# Shaping a nanobody against a Methanobacteriaceae regulator

The target, a predicted transcriptional regulator from Methanobacteriaceae, or possibly one domain of it: MKSECACPIDKAVVLFNKKWTIQLIRDMFFGKKQFKEFQEDKPDLSNKVLSQRLKELENNGLVEKKVLNTTPISSEYHLTEYGKKLNRVIYELAVFILDESDFVEYKDEEVKNQIKNNFKQALNI

The starting nanobody, numbered sequentially along its chain: EVQLVESGGGLVQTGGSLRLSCTASGSISSFIYMGWYRQVPGTQYELVAGITSGGRTYYEDSVKGRFTISRDNAKNTLYLQMNSLKPEDTGMYYCAGIDRRNSGFSWGQGTQVTVSS

Computed backbone of the complex, before any changes:
């Protein structure tokens, strides 16, 4: 029985091809941990979809859920050591837009540099 | 989620002054960079002035010496003092910022500045 050939990019796409997945990973690098925090800047992100994305990230070993003994009970979502290896992927996505596009927001080199430095700091690069 | 609202625009004669204000619905201390952009309708936006969280400023060459950008974190307000105004300064002025919490870029709604000869 012949196995199908697979490009490493095909395996990566399985991890990231749903709306919000990359943005949630970014948010965790920037320090967001709680369910409500992930929704603060995403008005179209429903509770159902967010729950699904977080569960997928857990199942893929990228994220772990920590249940805190607080009143009321709360949960935090943290990147695993495996998930933290995505820092370079997140950085290169940002750099591609900053260096290779002509969005007016990023036309000035000083703006690009400030954003790059903010990402480097959050991503520990 | 942080909303930026501009005010202080208006009609002024050549040589006059205006002070633009930009208020935030949250803390502007979270912005790593804030700036003022302008556009004449149908043209490209241009960065007029910017200021980092550390207080370093940038000015487009045509406004140096005439415009001053400043921020007041306690009032959650960014300012643009515009002196010696020229007809070429006419345009829609937008406040914008880059939020440290997500590196997101936020724009205001704009305030019109019209400089008559």

All structures here, and all verdicts on whether binding rises, falls or holds, come from computation rather than measurement.

## The nanobody's CDR loops

Q: Does Y33N in CDR1 improve or worsen predicted binding? The starting design has no reliable pose, so Tyr33 has no known partner.

A: It worsens it. The pose stays uncertain, leaving no contacts to explain why.

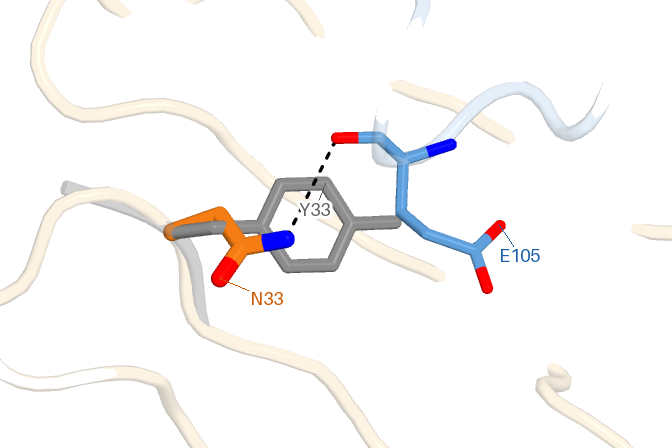
Y33N near target Glu105, with the old binder laid onto the new pose; old side chains are gray, new ones orange and target residues blue. The close-ups each come from a single predicted structure, whose polar contacts are dashed; the description keeps to bonds found in a majority of the models.

Q: Are T52H in CDR2 and I98Q and S103Y in CDR3, all at positions without established contacts, together expected to enhance or reduce affinity?

A: They are expected to reduce it. The complex remains unresolved, and no single mutation can be blamed.

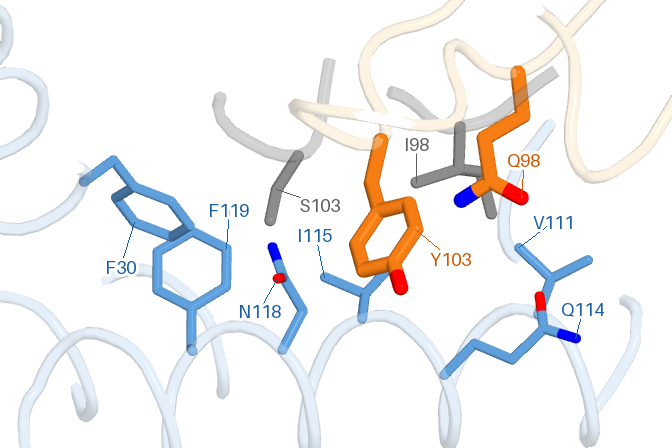
S103Y and I98Q near target Phe30, Val111, Ile115 and Asn118.

Q: Is the computed effect of I32S, T52I and R100Q positive, negative or null? They span all three CDRs, where contacts are still unknown.

A: Negative. Again, no dependable pose offers a reason.

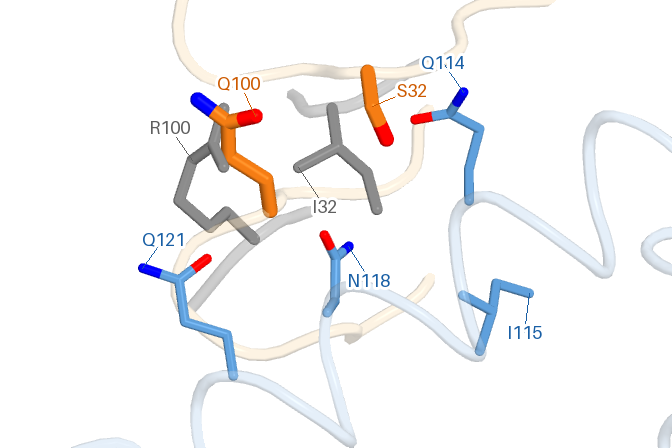
I32S and R100Q near target Gln114, Ile115 and Asn118.

Q: Is predicted binding preserved with N102G, which removes a CDR3 side chain of unknown role?

A: Yes, essentially. Gly102 forms no lasting target contact, and the starting design remains the baseline.

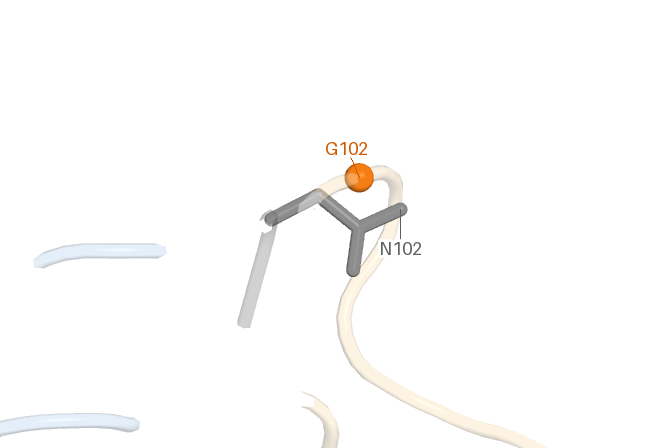
N102G, with the old binder laid onto the new pose and no target residue close enough to draw.

Q: Does the I32W, S103I and F105L design lose predicted affinity? None of the original residues can yet be placed against the target.

A: Yes, it does. These hydrophobic replacements yield no trustworthy pose, so the cause is unclear.

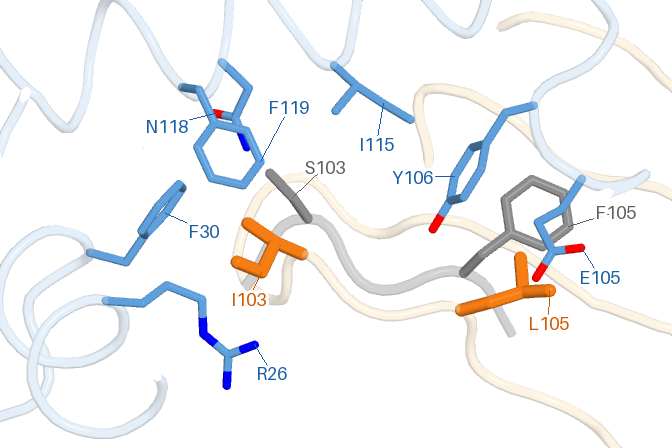
S103I and F105L near target Phe30, Glu105, Tyr106 and Ile115.

## CDR3 and its neighbours

Q: Does D99N, replacing a CDR3 aspartate with no assigned partner, improve or worsen modelled binding?

A: It improves it, and this design becomes the baseline. Asn99 only grazes target Asn118, so direct contact explains little. Removing a negative charge may suit an acidic target surface, or may help the loop settle.

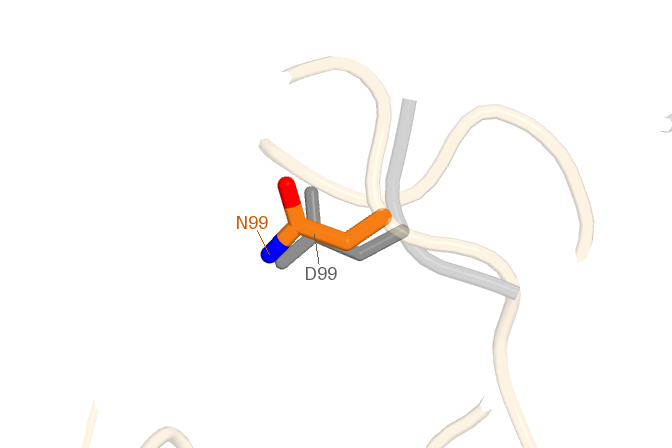
D99N, with no target residue close enough to draw.

Q: Is R101S expected to enhance or reduce affinity? In the baseline, CDR3's Arg101 lies against target Lys32 and forms a salt bridge with target Glu37.

A: It is expected to enhance it, and is carried forward. Ser101 just brushes target Phe30. The salt bridge is evidently dispensable, perhaps because it holds a long, flexible side chain beside a lysine of like charge.

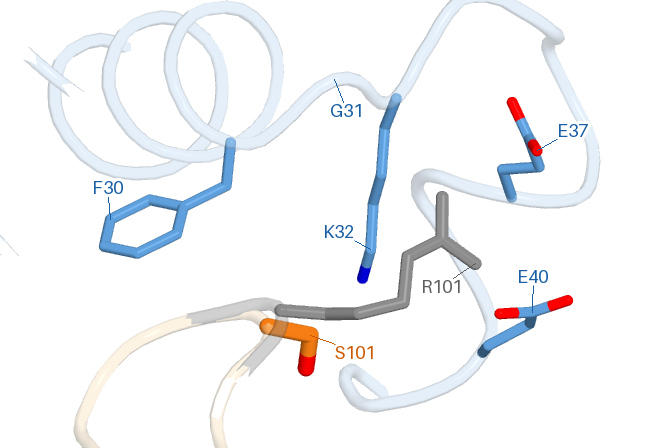
R101S near target Phe30, Lys32 and Glu37.

Q: Is the predicted effect of I32H, R56K and F105Y positive, negative or null? Ile32 rests on target Gln114 and Asn118, CDR2's Arg56 pairs with target Glu110, and Phe105 sits against target Glu105, Tyr106 and Val111.

A: Strongly negative. The pose becomes unreliable. Lysine keeps the charge at position 56, but with three mutations at once, the source of the damage is unknown.

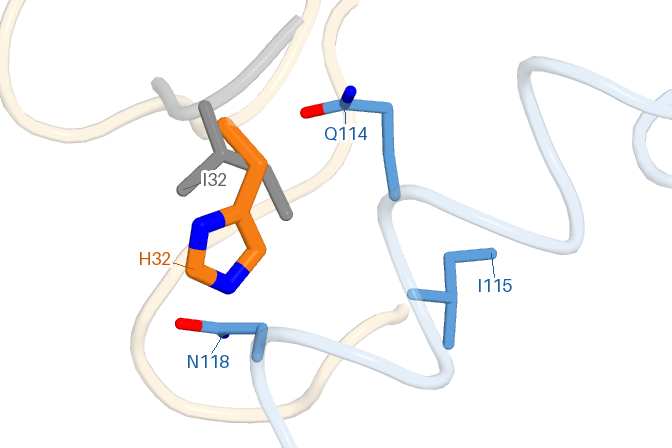
I32H near target Gln114, Ile115 and Asn118, with the variant laid onto the earlier design's pose.

Q: Is modelled binding preserved with F105Y alone, which adds a hydroxyl to the ring touching target Glu105, Tyr106 and Val111?

A: No, it is reduced. Tyr105 hydrogen-bonds to target Tyr106, but the pose shifts. Binder Tyr94 and Trp107 reach target Pro43 and Asp41, and target Asn118 gains a backbone hydrogen bond from binder Asn99 while losing its bond to binder Ser103. In this setting, accommodating the hydroxyl seems to cost more than it returns.

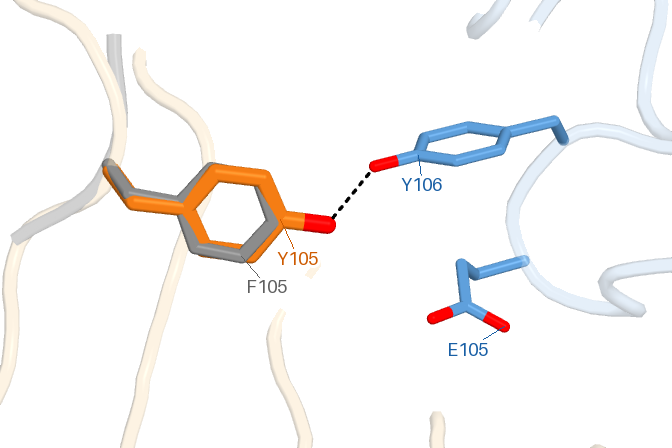
F105Y near target Glu105 and Tyr106, with the old binder laid onto the new pose.

Q: Does the G54S, G104M and F105Y design lose predicted affinity? Neither Gly54 in CDR2 nor Gly104 in CDR3 holds a steady contact, while Phe105 lies against target Glu105, Tyr106 and Val111.

A: No, it gains predicted affinity and becomes the baseline. Ser54 hydrogen-bonds to target Glu110, Met104 leans on target Arg26, and Tyr105 hydrogen-bonds to target Glu105 and Tyr106. Binder Ile98 and Asn102 also meet target Glu105 and Phe30, respectively.

Since F105Y alone fares worse, the gain appears to need one or both glycine replacements. They add side chains and may stiffen the loops enough for the tyrosine to fit.

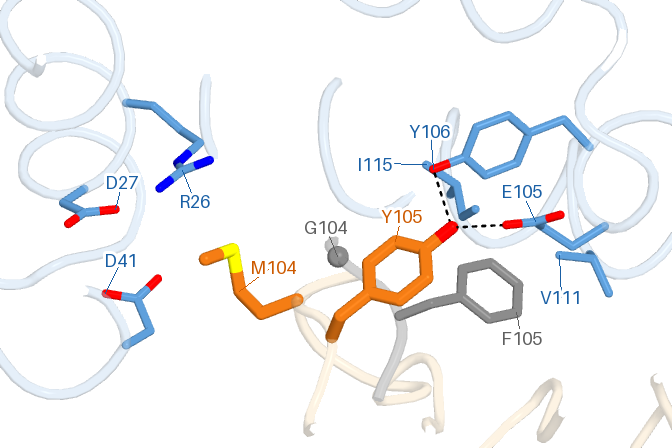
F105Y and G104M near target Arg26, Glu105, Tyr106 and Val111.

## CDR1, CDR2 and the flanks of CDR3

Q: Do S30I, Y33F and S101V improve or worsen predicted binding? In CDR1, Ser30 has no stable partner and Tyr33 covers target Glu105 and Val111. Ser101 now hydrogen-bonds through its backbone to target Asn118.

A: They improve it, and all three join the baseline. Phe33 and Val101 keep the same contacts, Ile30 adds none, and binder Arg100 stops packing against target Gln114. The contacts do not explain the gain, though dropping an unpaired hydroxyl at position 33 could make the ring easier to bury.

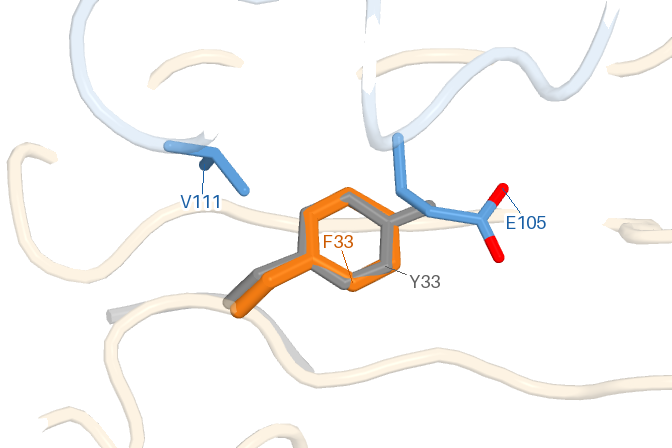
Y33F near target Glu105 and Val111.

Q: Are T52H, Y58T and R100P expected to enhance or reduce affinity? In CDR2, Thr52 touches target Asp108, while Tyr58 lies on target Val104 and Asp108 and hydrogen-bonds to the latter. Arg100's backbone bonds to target Gln114 and Asn118.

A: They are expected to reduce it sharply, and no convincing pose survives. Threonine lacks tyrosine's reach, proline has no backbone NH to donate, and histidine may crowd position 52. Any of these could contribute.

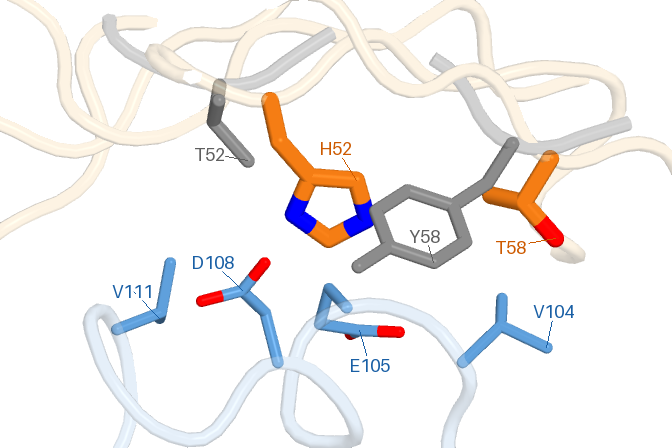
T52H and Y58T near target Val104, Glu105, Asp108 and Val111.

Q: Is the computed effect of I32L, I98V and S103G positive, negative or null? Ile32 now sits on target Glu110 and Val111, and Ile98 on target Glu105. Ser103 touches target Ile115 and hydrogen-bonds to target Asn118.

A: Heavily negative. Leu32 meets target Gln114 instead, Val98 scarcely reaches target Ile115, and Gly103 loses steady contact. Binder Arg100's backbone bond to target Gln114 also goes. Modest changes of shape probably add up to a looser fit.

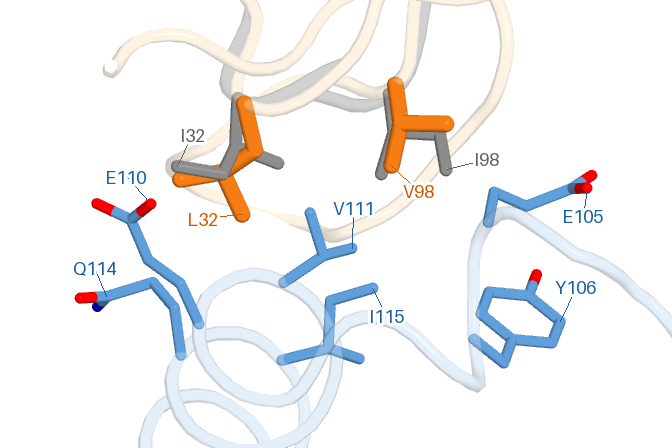
I32L and I98V near target Glu105, Glu110, Val111, Gln114 and Ile115.

Q: Is predicted binding preserved with I32S alone, which shrinks the side chain resting on target Glu110 and Val111?

A: No, it falls steeply. Ser32 only skims target Val111 and Gln114. Binder Ser54 and Arg56 both release target Glu110, and binder Ile98 leaves target Glu105. Ile32 seems to brace its neighbours as well as making contacts of its own.

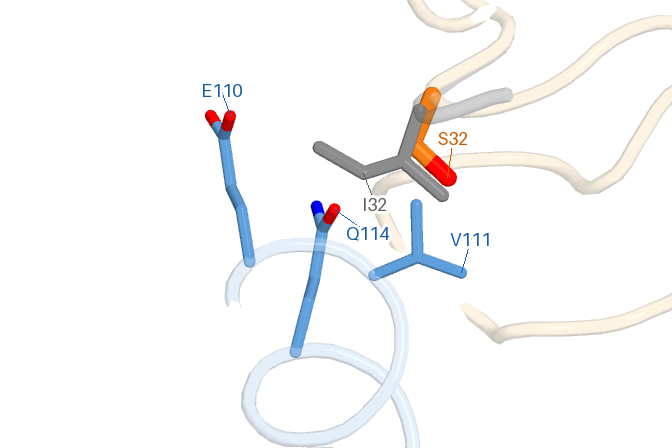
I32S near target Glu110, Val111 and Gln114.

Q: Does the R56Q, N102Y and Y105T design lose predicted affinity? Arg56 forms salt bridges with target Asp108 and Glu110, and Asn102 touches target Phe30. Tyr105 hydrogen-bonds to target Glu105 and Tyr106 and packs against the latter.

A: Yes, a great deal. Gln56 and Thr105 make only glancing contact, with target Asp108 and Asp41 respectively, while Tyr102 stays on target Phe30. Binder Glu1 gains contact with target Glu40, and binder Thr52 with target Val111. These probably cannot replace the lost charge pairing and aromatic contact.

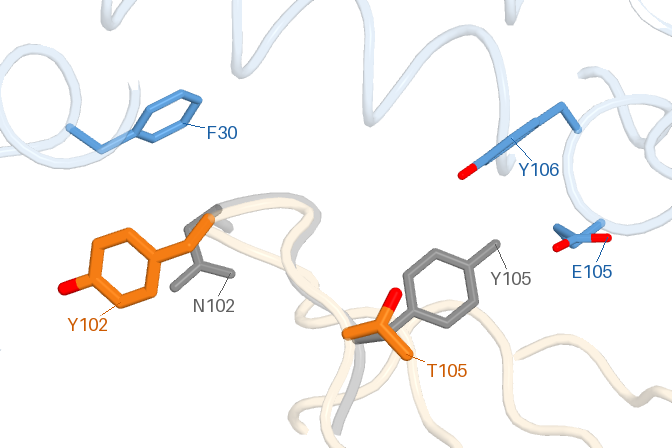
N102Y and Y105T near target Phe30, Glu105 and Tyr106.

Q: Does R100K improve or worsen modelled binding? Arg100 holds target Gln114 and Asn118 through backbone hydrogen bonds.

A: Neither; it looks neutral, and the baseline keeps arginine. Lys100 makes the same bonds, as one might expect when the main chain does the work and the charge is unchanged.

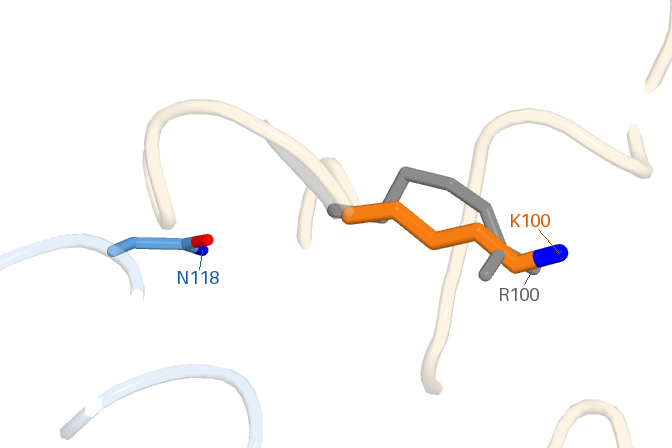
R100K near target Asn118.

Q: Is I32F, which puts a ring where isoleucine meets target Glu110 and Val111, expected to enhance or reduce affinity?

A: It is expected to reduce it greatly. Phe32 spreads over target Val111, Gln114 and Ile115, but binder Thr52 loses target Asp108 and binder Ile98 loses target Glu105. With both serine and phenylalanine faring badly, this site appears to need isoleucine's size and shape, beyond simple hydrophobicity.

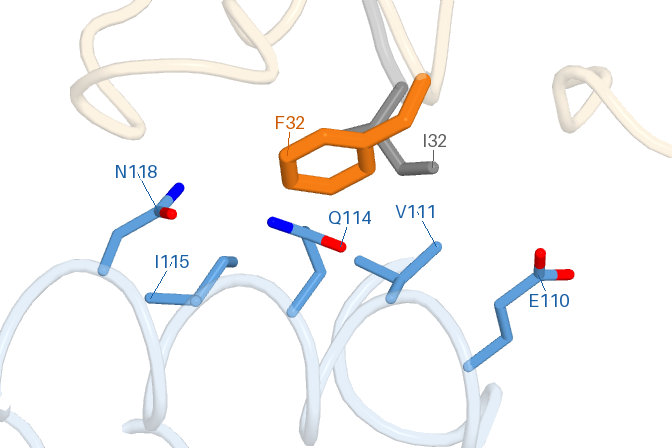
I32F near target Glu110, Val111, Gln114, Ile115 and Asn118.

Q: Is the predicted effect of F33R, S103P and Y105L positive, negative or null? Phe33 covers target Glu105 and Val111, Ser103 engages target Ile115 and Asn118, and Tyr105 bonds to target Glu105 and Tyr106.

A: Markedly negative. Arg33 touches target Val111 and bonds to the backbone of target Glu105. Pro103 nestles among target Phe30, Ile115, Asn118 and Phe119 without serine's hydrogen bond, and Leu105 merely brushes target Asp41.

Binder Ile32 trades target Glu110 for Gln114, binder Leu47 and Met104 gain target Glu105 and Phe30, and binder Tyr58 lets go of target Asp108. The new packing apparently fails to offset the lost rings and hydrogen bonds.

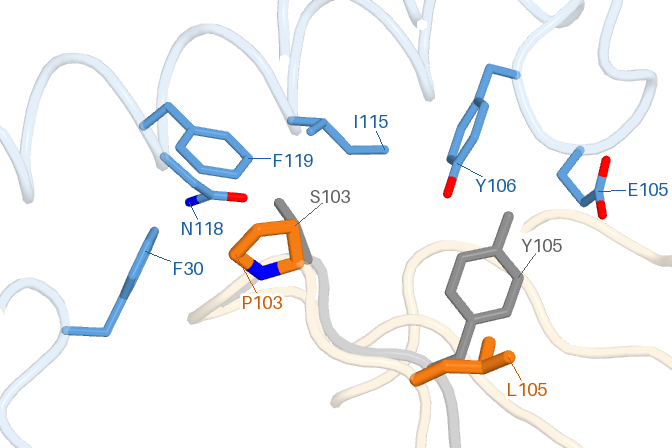
S103P and Y105L near target Phe30, Glu105, Tyr106, Ile115, Asn118 and Phe119.

## The whole interface

The best design carries S30I, Y33F, G54S, D99N, R101V (by way of serine), G104M and F105Y. It is predicted to bind far better than the starting nanobody, with a confidently modelled interface.

Its sequence is: EVQLVESGGGLVQTGGSLRLSCTASGSISIFIFMGWYRQVPGTQYELVAGITSSGRTYYEDSVKGRFTISRDNAKNTLYLQMNSLKPEDTGMYYCAGINRVNSMYSWGQGTQVTVSS

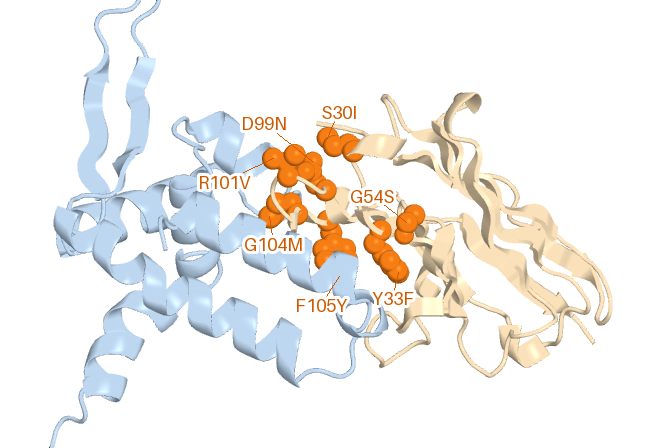
The final complex, with the target pale blue, the binder pale orange and side chains that differ from the start as orange spheres.

The predictions favor a binder that meets the target's acidic residues with positive charge and hydrogen-bond donors. Binder Arg56 pairs with target Asp108 and Glu110, supported by Tyr58 and Ser54, while binder Tyr105 and framework Tyr37 bond to target Glu105. Tyr105 also engages target Tyr106, but is favored only in the design that replaces binder Gly54 and Gly104 too.

They also favor closely fitted hydrophobic side chains: binder Ile32 and Phe33 over target Val111, Ile98 against target Glu105, and Met104 against target Arg26. Along target Gln114, Ile115 and Asn118, the preferred CDR3 offers backbone hydrogen bonds from positions 100 and 101 and a small polar Ser103. Position 100 accepts arginine or lysine.

The predictions argue against aspartate at binder position 99, arginine at 101, and shrinking or enlarging Ile32. Less certainly, since these mutations come in groups, they discourage removing the charge at 56, the rings at 33, 58 and 105, or the hydroxyl at 103, and placing proline at 100.